# Side-chain substitutions in a minibinder against ribonuclease P protein

A polar asparagine sits among valines and a leucine on the β-sheet of the target, the ribonuclease P protein component from Chloroflexota. Arginines and a lysine border this patch.

Target sequence: MGLPRPLRLTNTHDFARIRAQGRTERGRLLLVNVAPNGLQANRYGIVTSKRLGGAVVRNRVRRLLREAIRAEDAALQRGWDVVIVAHPAAAGLPLVDLHGAYRTLIEQAGLLHDEDDSRGL

Starting minibinder, 64 residues: MISDDQLRLIAAFVAFDRRGGKPEDFDPDDVSPEDLREARRLLDDDPERMARIFRRFLERLNAA

The two are predicted to dock like this:
């Protein structure tokens, strides 16, 4: 345990609240939940519920979402746990649709590291 | 203030952590009133427990 600053006592309670509450963004195809993790890396999880379809359908959606995650990873801020839940409407859609939906939600969640904005700070 | 969508998602995390199951059984849109009450109580009582629940959920997804 390092040396916490006095402000950390209040921040410890605030950190727990932020972790417990996180930030949820919901769209038609996907839902994402993001929360700070205290690391210098992001971690990702994909949920494909039974309502999405059978195992073949769920595995395909998972593969496509992994590709979208990989494609956007460098553009995201570090230190976030990201859980993606695929809604039934995502079944059968191509990568471009799932990638666009994912990007919209991580942008709405405020996770983009905006290098093209030149104001990304 | 926590939104209804976020509370439902938290309730799904709590229920899944307590009862286990397969990741495909996780459904924020299908949580019981009891799950919602428990989620609210845990947020009030012990936010650190909630953080451990979120972490376990993610670890379990990546192990599967």

All structures and binding outcomes here are computed, not measured.

## A51S and N62M

Here is what A51S and N62M do to this binder: they lower its predicted affinity. In helix 3, binder N62 hydrogen-bonds to the backbone of target Y44, whereas methionine only rests against R43 and Y44. Binder S51 finds no steady partner. The missing bond is a plausible cause, though neither substitution is tested alone.

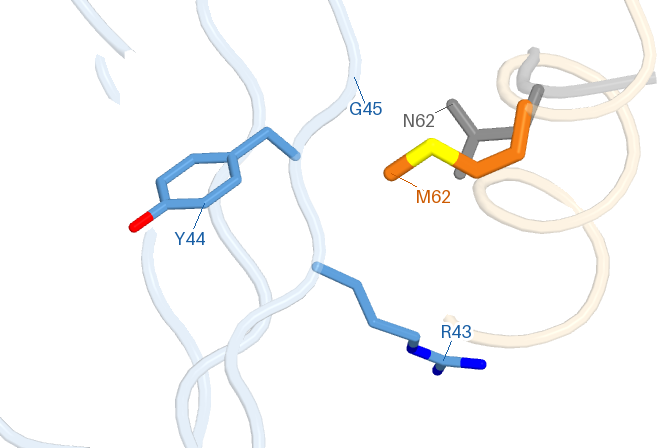
N62M beside target R43, Y44 and G45, with the old side chain gray, the new one orange and target residues blue. Dashes in these pictures mark polar contacts in a single prediction; the text counts only contacts that most of the models share.

## L9F and L58M

L9F and L58M are introduced, and the predicted outcome for binding is an improvement. In helix 1, binder F9 keeps target L31 and N33 and exchanges T24 for V83. In helix 3, M58 leaves target R43 and D81, also for V83. Covering this hydrophobic valine may explain the gain. Both substitutions are carried forward.

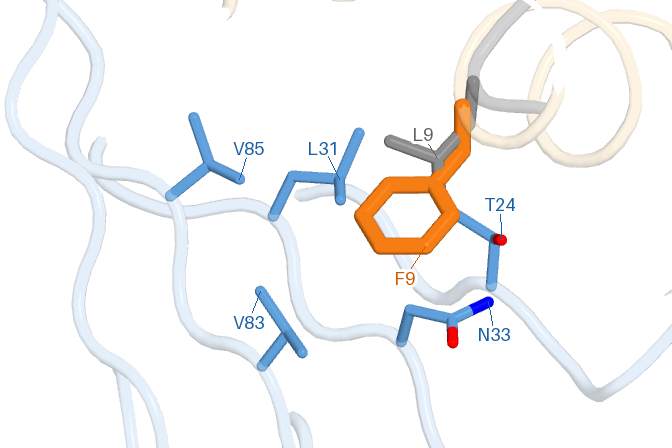
L9F beside target T24, L31, N33, V83 and V85.

## Q6K and D45E

Against the best design so far, Q6K and D45E sharply lower predicted affinity. Binder Q6 hydrogen-bonds to target T24 and N33, while lysine bonds to the backbone of I18 instead. An amide both donates and accepts hydrogen bonds, and lysine only donates, which may matter here. Binder position 45 has no steady contact either way.

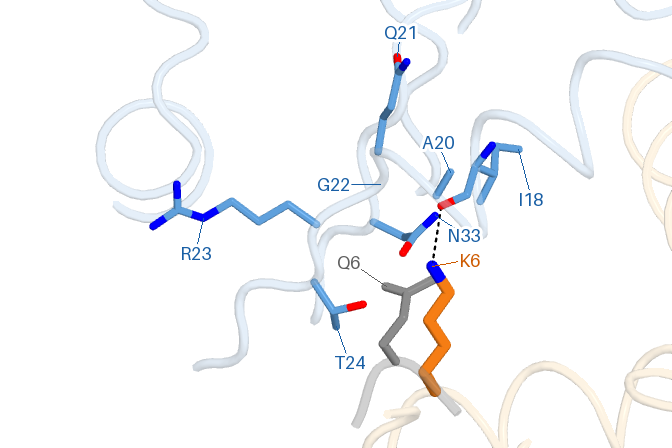
Q6K beside target I18, G22, T24 and N33.

## E24Q and F54Q

With E24Q and F54Q included, the binder is expected to fall far short of the best design so far. Beforehand, binder E24 lies against target S49 and K50, and binder F54 against target R19. The variant cannot be placed reliably, so losing a charge or an aromatic ring remains only a possible explanation.

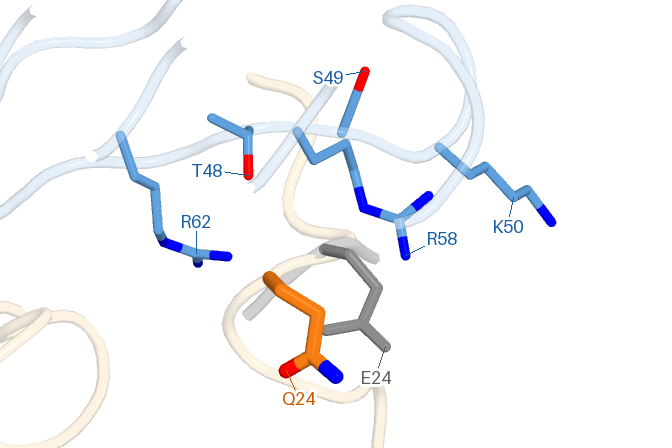
E24Q beside target S49, K50, R58 and R62.

## Q6N, F26Y and M50W

Q6N, F26Y and M50W may render the binder less potent, as modelled. The shorter binder N6 still bonds to target N33 but no longer to T24. Binder Y26 adds target V85 to its V47 contact, and W50 reaches target R19. The extra packing apparently does not compensate.

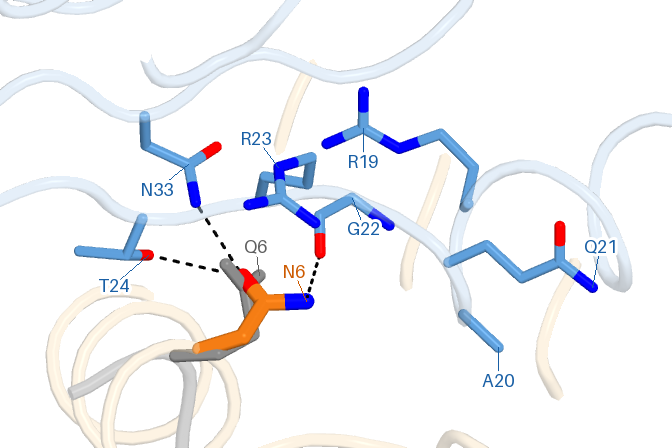
Q6N beside target G22, T24 and N33.

## P23I

Carrying P23I, the modelled complex appears far less stable than the best design so far. Binder P23, in the loop after helix 1, only grazes target V47, and isoleucine has no steady partner. The effect seems indirect: the binder shifts, its Q6 loses the bonds to target T24 and N33, and its F9 leaves target L31.

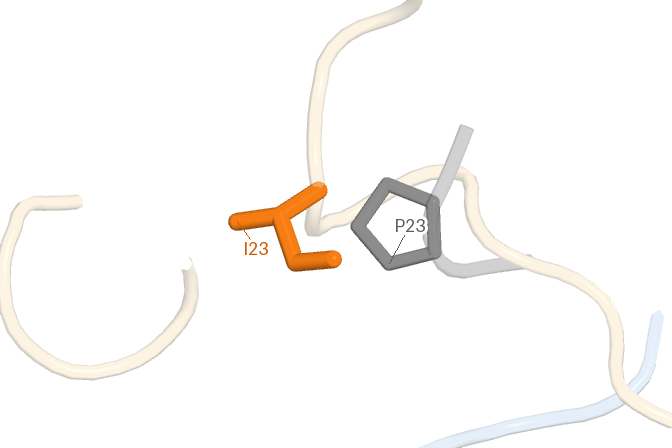
P23I, with no target residue close enough to draw.

## P47D, R55W and L61F

Together, P47D, R55W and L61F lower this binder's predicted affinity. Binder position 47 moves from target H13 to A16, and W55, like the arginine, has no lasting contact. Binder F61 keeps target V47 but loses G45, so the added aromatic bulk in helix 3 appears to gain nothing.

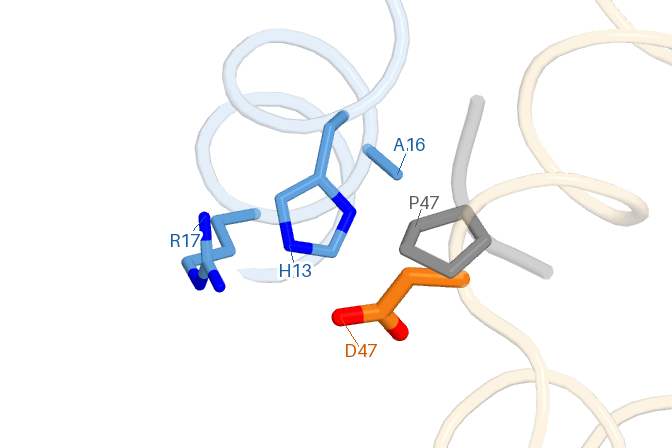
P47D beside target H13, A16 and R17.

## Q6K

Q6K is made alone, and the computed outcome is a decline in binding. Lysine bonds to the backbone of target G22 in place of glutamine's bonds to T24 and N33. It is therefore unfavorable by itself, although the decline is smaller than with D45E.

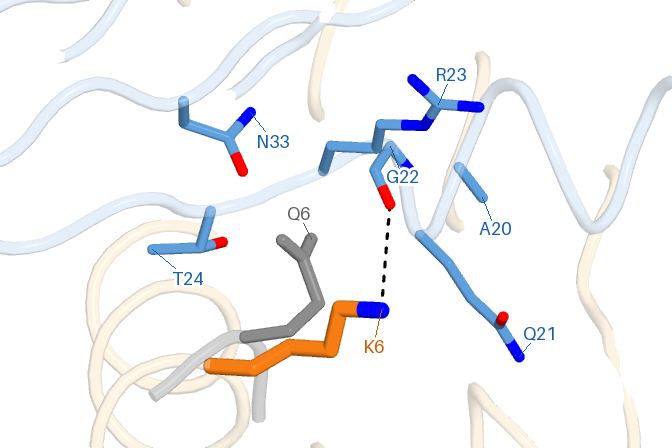
Q6K beside target G22, R23, T24 and N33.

## F54Y, R55E and F57L

Relative to the best design so far, F54Y, R55E and F57L raise predicted affinity. The pose shifts, and binder Y54 leaves target R19 to touch A35 and hydrogen-bond to N33. Binder E55 forms a salt bridge with target R43, which arginine would tend to repel. The smaller L57 keeps target V83 and releases V47. The new polar pairings are plausible contributors, and all three substitutions are kept.

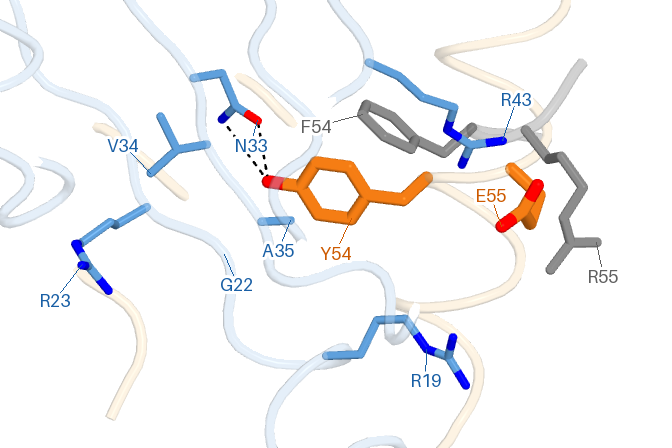
F54Y and R55E beside target R19, N33, A35 and R43.

## D5H, D27W and M58Y

As long as D5H, D27W and M58Y are included, the binder is predicted to underperform by a wide margin. The originals all touch the target: D5 at T24, D27 through a salt bridge to R51, and M58 at R43, Y44 and D81. No dependable pose emerges for the variant. Replacing acids with rings may suit this basic surface poorly.

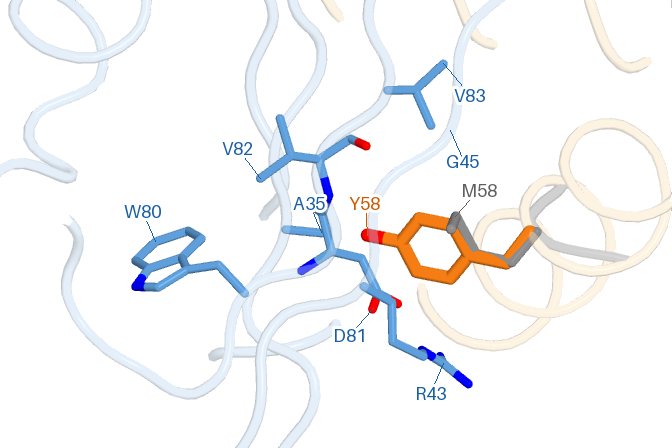
M58Y, with the variant laid onto the earlier pose, beside target R43, D81 and V83.

## Q6K with the revised helix 3

Q6K may render the current binder much less potent, according to the prediction. Glutamine's bonds to target T24 and N33 again give way to a backbone bond at G22. A new salt bridge between binder D29 and target R51 does not offset the change.

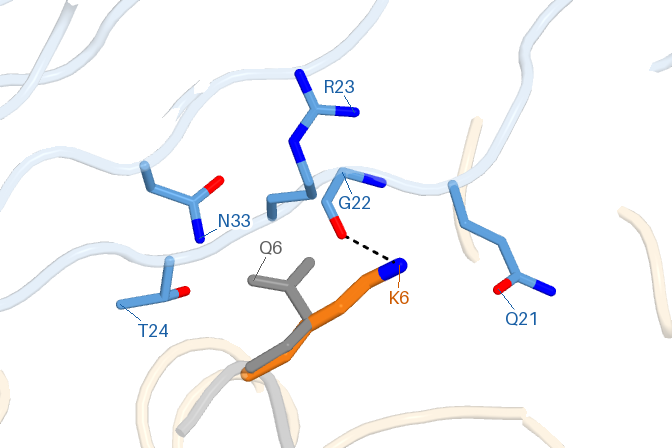
Q6K beside target Q21, G22, T24 and N33.

## Q6G

Carrying Q6G, the computed complex appears less stable than the best design so far. Glycine has no side chain to bond with target T24 and N33. The binder shifts, and its Y54 loses target N33 and A35, suggesting that Q6 also helps position the rest of the interface.

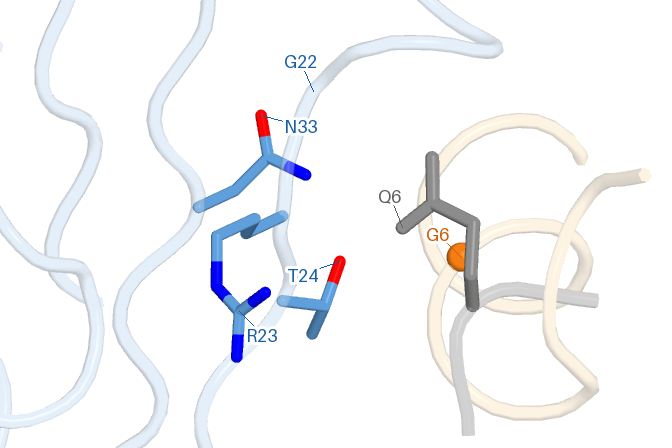
Q6G beside target G22, R23, T24 and N33.

## F26L and D44A

Here is what F26L and D44A do: they raise predicted affinity. Binder L26 touches target V47 as phenylalanine did, and binder position 44 has no steady contact, so local contacts do not explain the gain. A shifted pose may, since it brings binder L43 and M50 onto target F15, and binder I10 onto target R19. Both substitutions are retained.

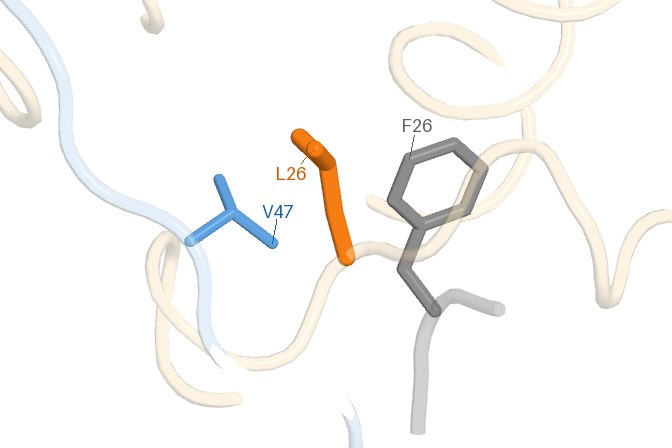
F26L beside target V47.

## D5N, L26K and D29Q

D5N, L26K and D29Q are introduced, and predicted binding declines. Binder N5 only brushes target T24, the charged K26 nearly loses the hydrophobic target V47, and Q29 gives up the salt bridge to target R26. Any of these could contribute, despite a new bridge from binder D30 to target R51.

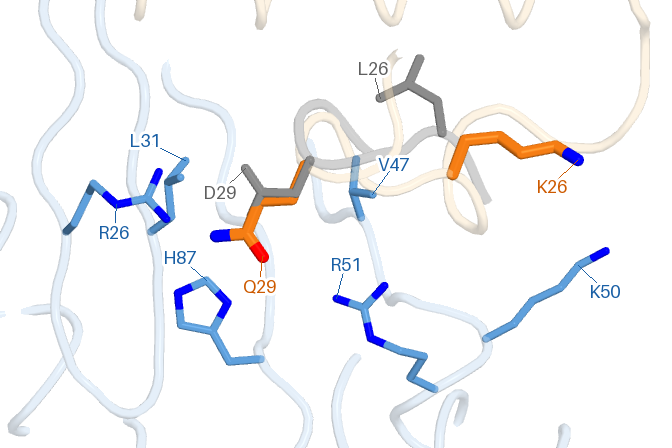
D29Q and L26K beside target R26, L31, V47 and R51.

## Q6M and F9S

With the best design so far as the baseline, Q6M and F9S greatly lower predicted affinity. Binder Q6, here hydrogen-bonded to target R19, becomes a methionine that simply lies against G22 and N33. Binder S9 bonds to target N33 but lacks the ring that covered R19 and V83. Swapping the polar and hydrophobic roles seems a poor match.

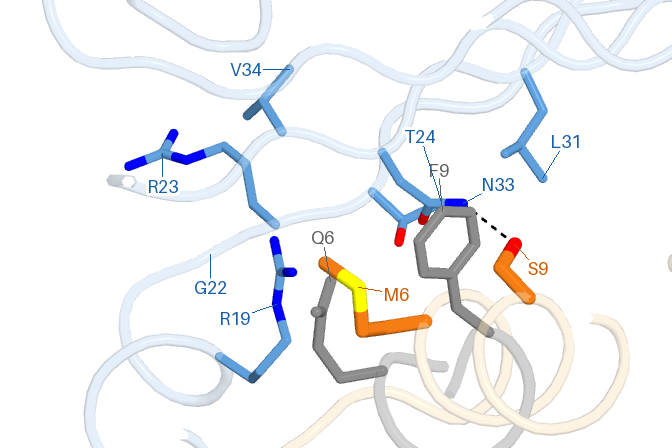
Q6M and F9S beside target R19, G22, T24 and N33.

## P23L

With P23L included, the binder is expected to outbind the best design so far. Leucine has no steady target contact, but neighboring binder E24 regains its backbone bond to target K50 and settles against K50 and R58. The loop may seat better. Because isoleucine fared badly in an earlier background, removing proline is not a sufficient explanation, and side-chain shape or context probably matters. P23L is carried forward.

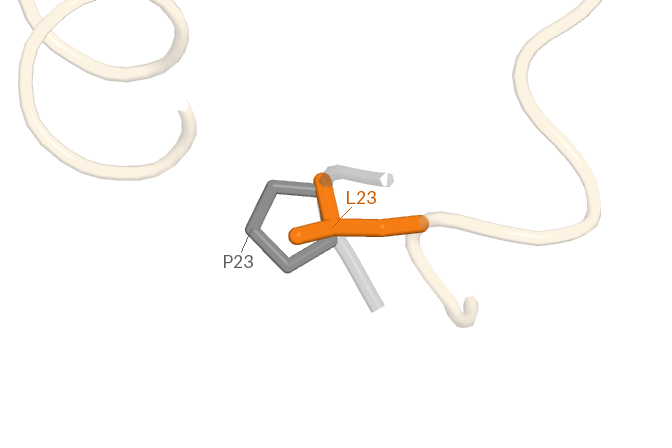
P23L, with no target residue near enough to show.

## E24Y, M58D and N62W

E24Y, M58D and N62W may render the binder far less potent, as computed. In a different pose, binder Y24 pairs with the backbone of target Y44 and I46, abandoning K50 and R58. Binder W62 loses the bond to target Y44. D58 loses all of methionine's packing, perhaps because an acid is ill suited beside target D81 and V83.

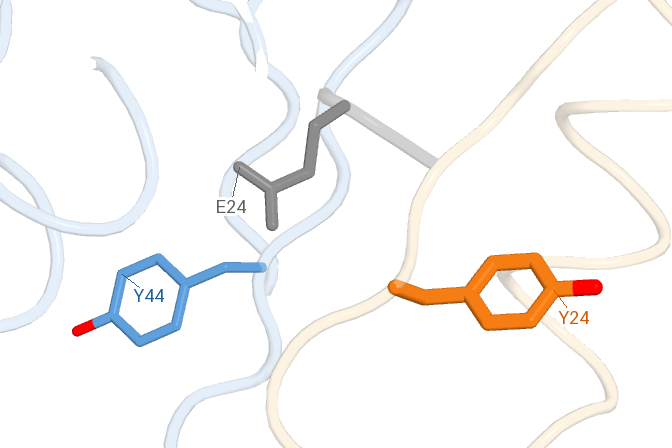
E24Y beside target Y44, with the old binder laid onto the new pose.

## Q6K and R19E

Carrying Q6K and R19E on the binder, the modelled complex appears much less stable. Binder K6 bonds to target N33 and the backbone of A20 and Q21, but not to T24, so reaching N33 seems insufficient. Binder position 19 has no lasting contact either way, and binder E24 loses its packing against target R58.

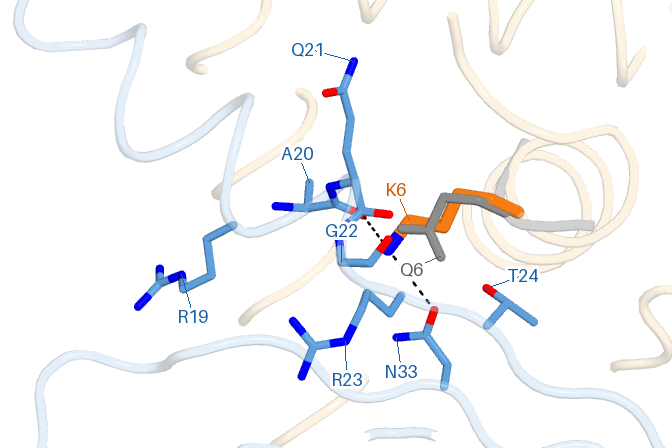
Q6K beside target A20, Q21, G22, T24 and N33.

## G20D and E24A

G20D and E24A lower this binder's predicted affinity steeply. Alanine cannot make glutamate's salt bridge to target R58, and in the shifted pose its backbone pairs with target Y44 and I46 instead of K50. Binder position 20 has no steady target contact, though replacing its glycine could also strain the loop.

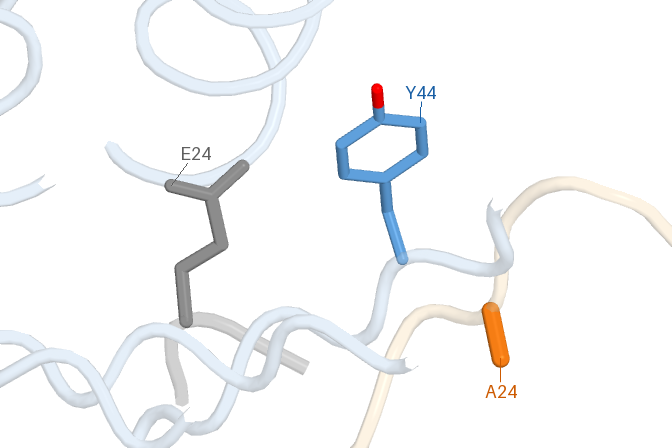
E24A beside target Y44, with the old binder laid onto the new pose.

## The final design and what the target favors

The best design overall carries L9F, P23L, F26L, D44A, F54Y, R55E, F57L and L58M. It is predicted to bind far better than the start, with a confidently modelled interface.

Final sequence: MISDDQLRFIAAFVAFDRRGGKLEDLDPDDVSPEDLREARRLLADDPERMARIYERLMERLNAA

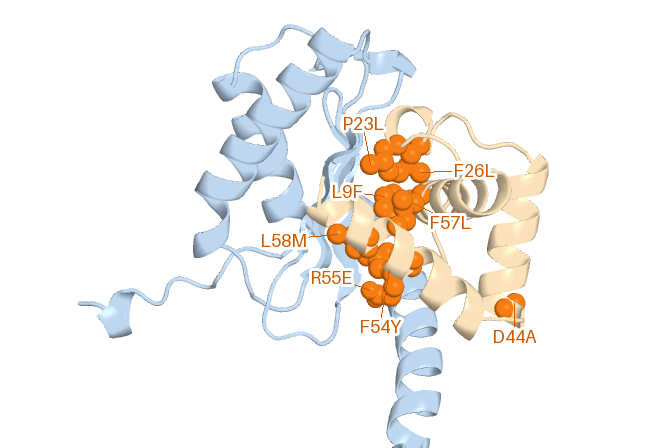
The final complex, with the target pale blue, the binder pale orange and side chains that differ from the start as orange spheres.

The predictions favor glutamine at binder position 6, hydrogen-bonding to target T24 and N33. Nearby they favor hydrophobic cover for the sheet, with binder F9 and M58 on target V83, and binder L26 and L61 on target V47. Binder Y54 combines both roles, lying against target F15 and R19 while bonding to D81, and the amide of binder N62 holds the backbone of target Y44.

At the basic rim, the predictions favor acids. Binder E24 pairs with target R58, D25 with K50, D27 and D29 with R51, D5 and D29 with R26, and E55 with R43. Leucine at binder position 23 appears to support the acidic loop indirectly.

Single substitutions argue against lysine or glycine at binder position 6 and, in the background tested, isoleucine at 23. Combined substitutions argue, less directly, against removing the loop's acids, shrinking F9, replacing N62, or placing a charge at binder position 26 or 58.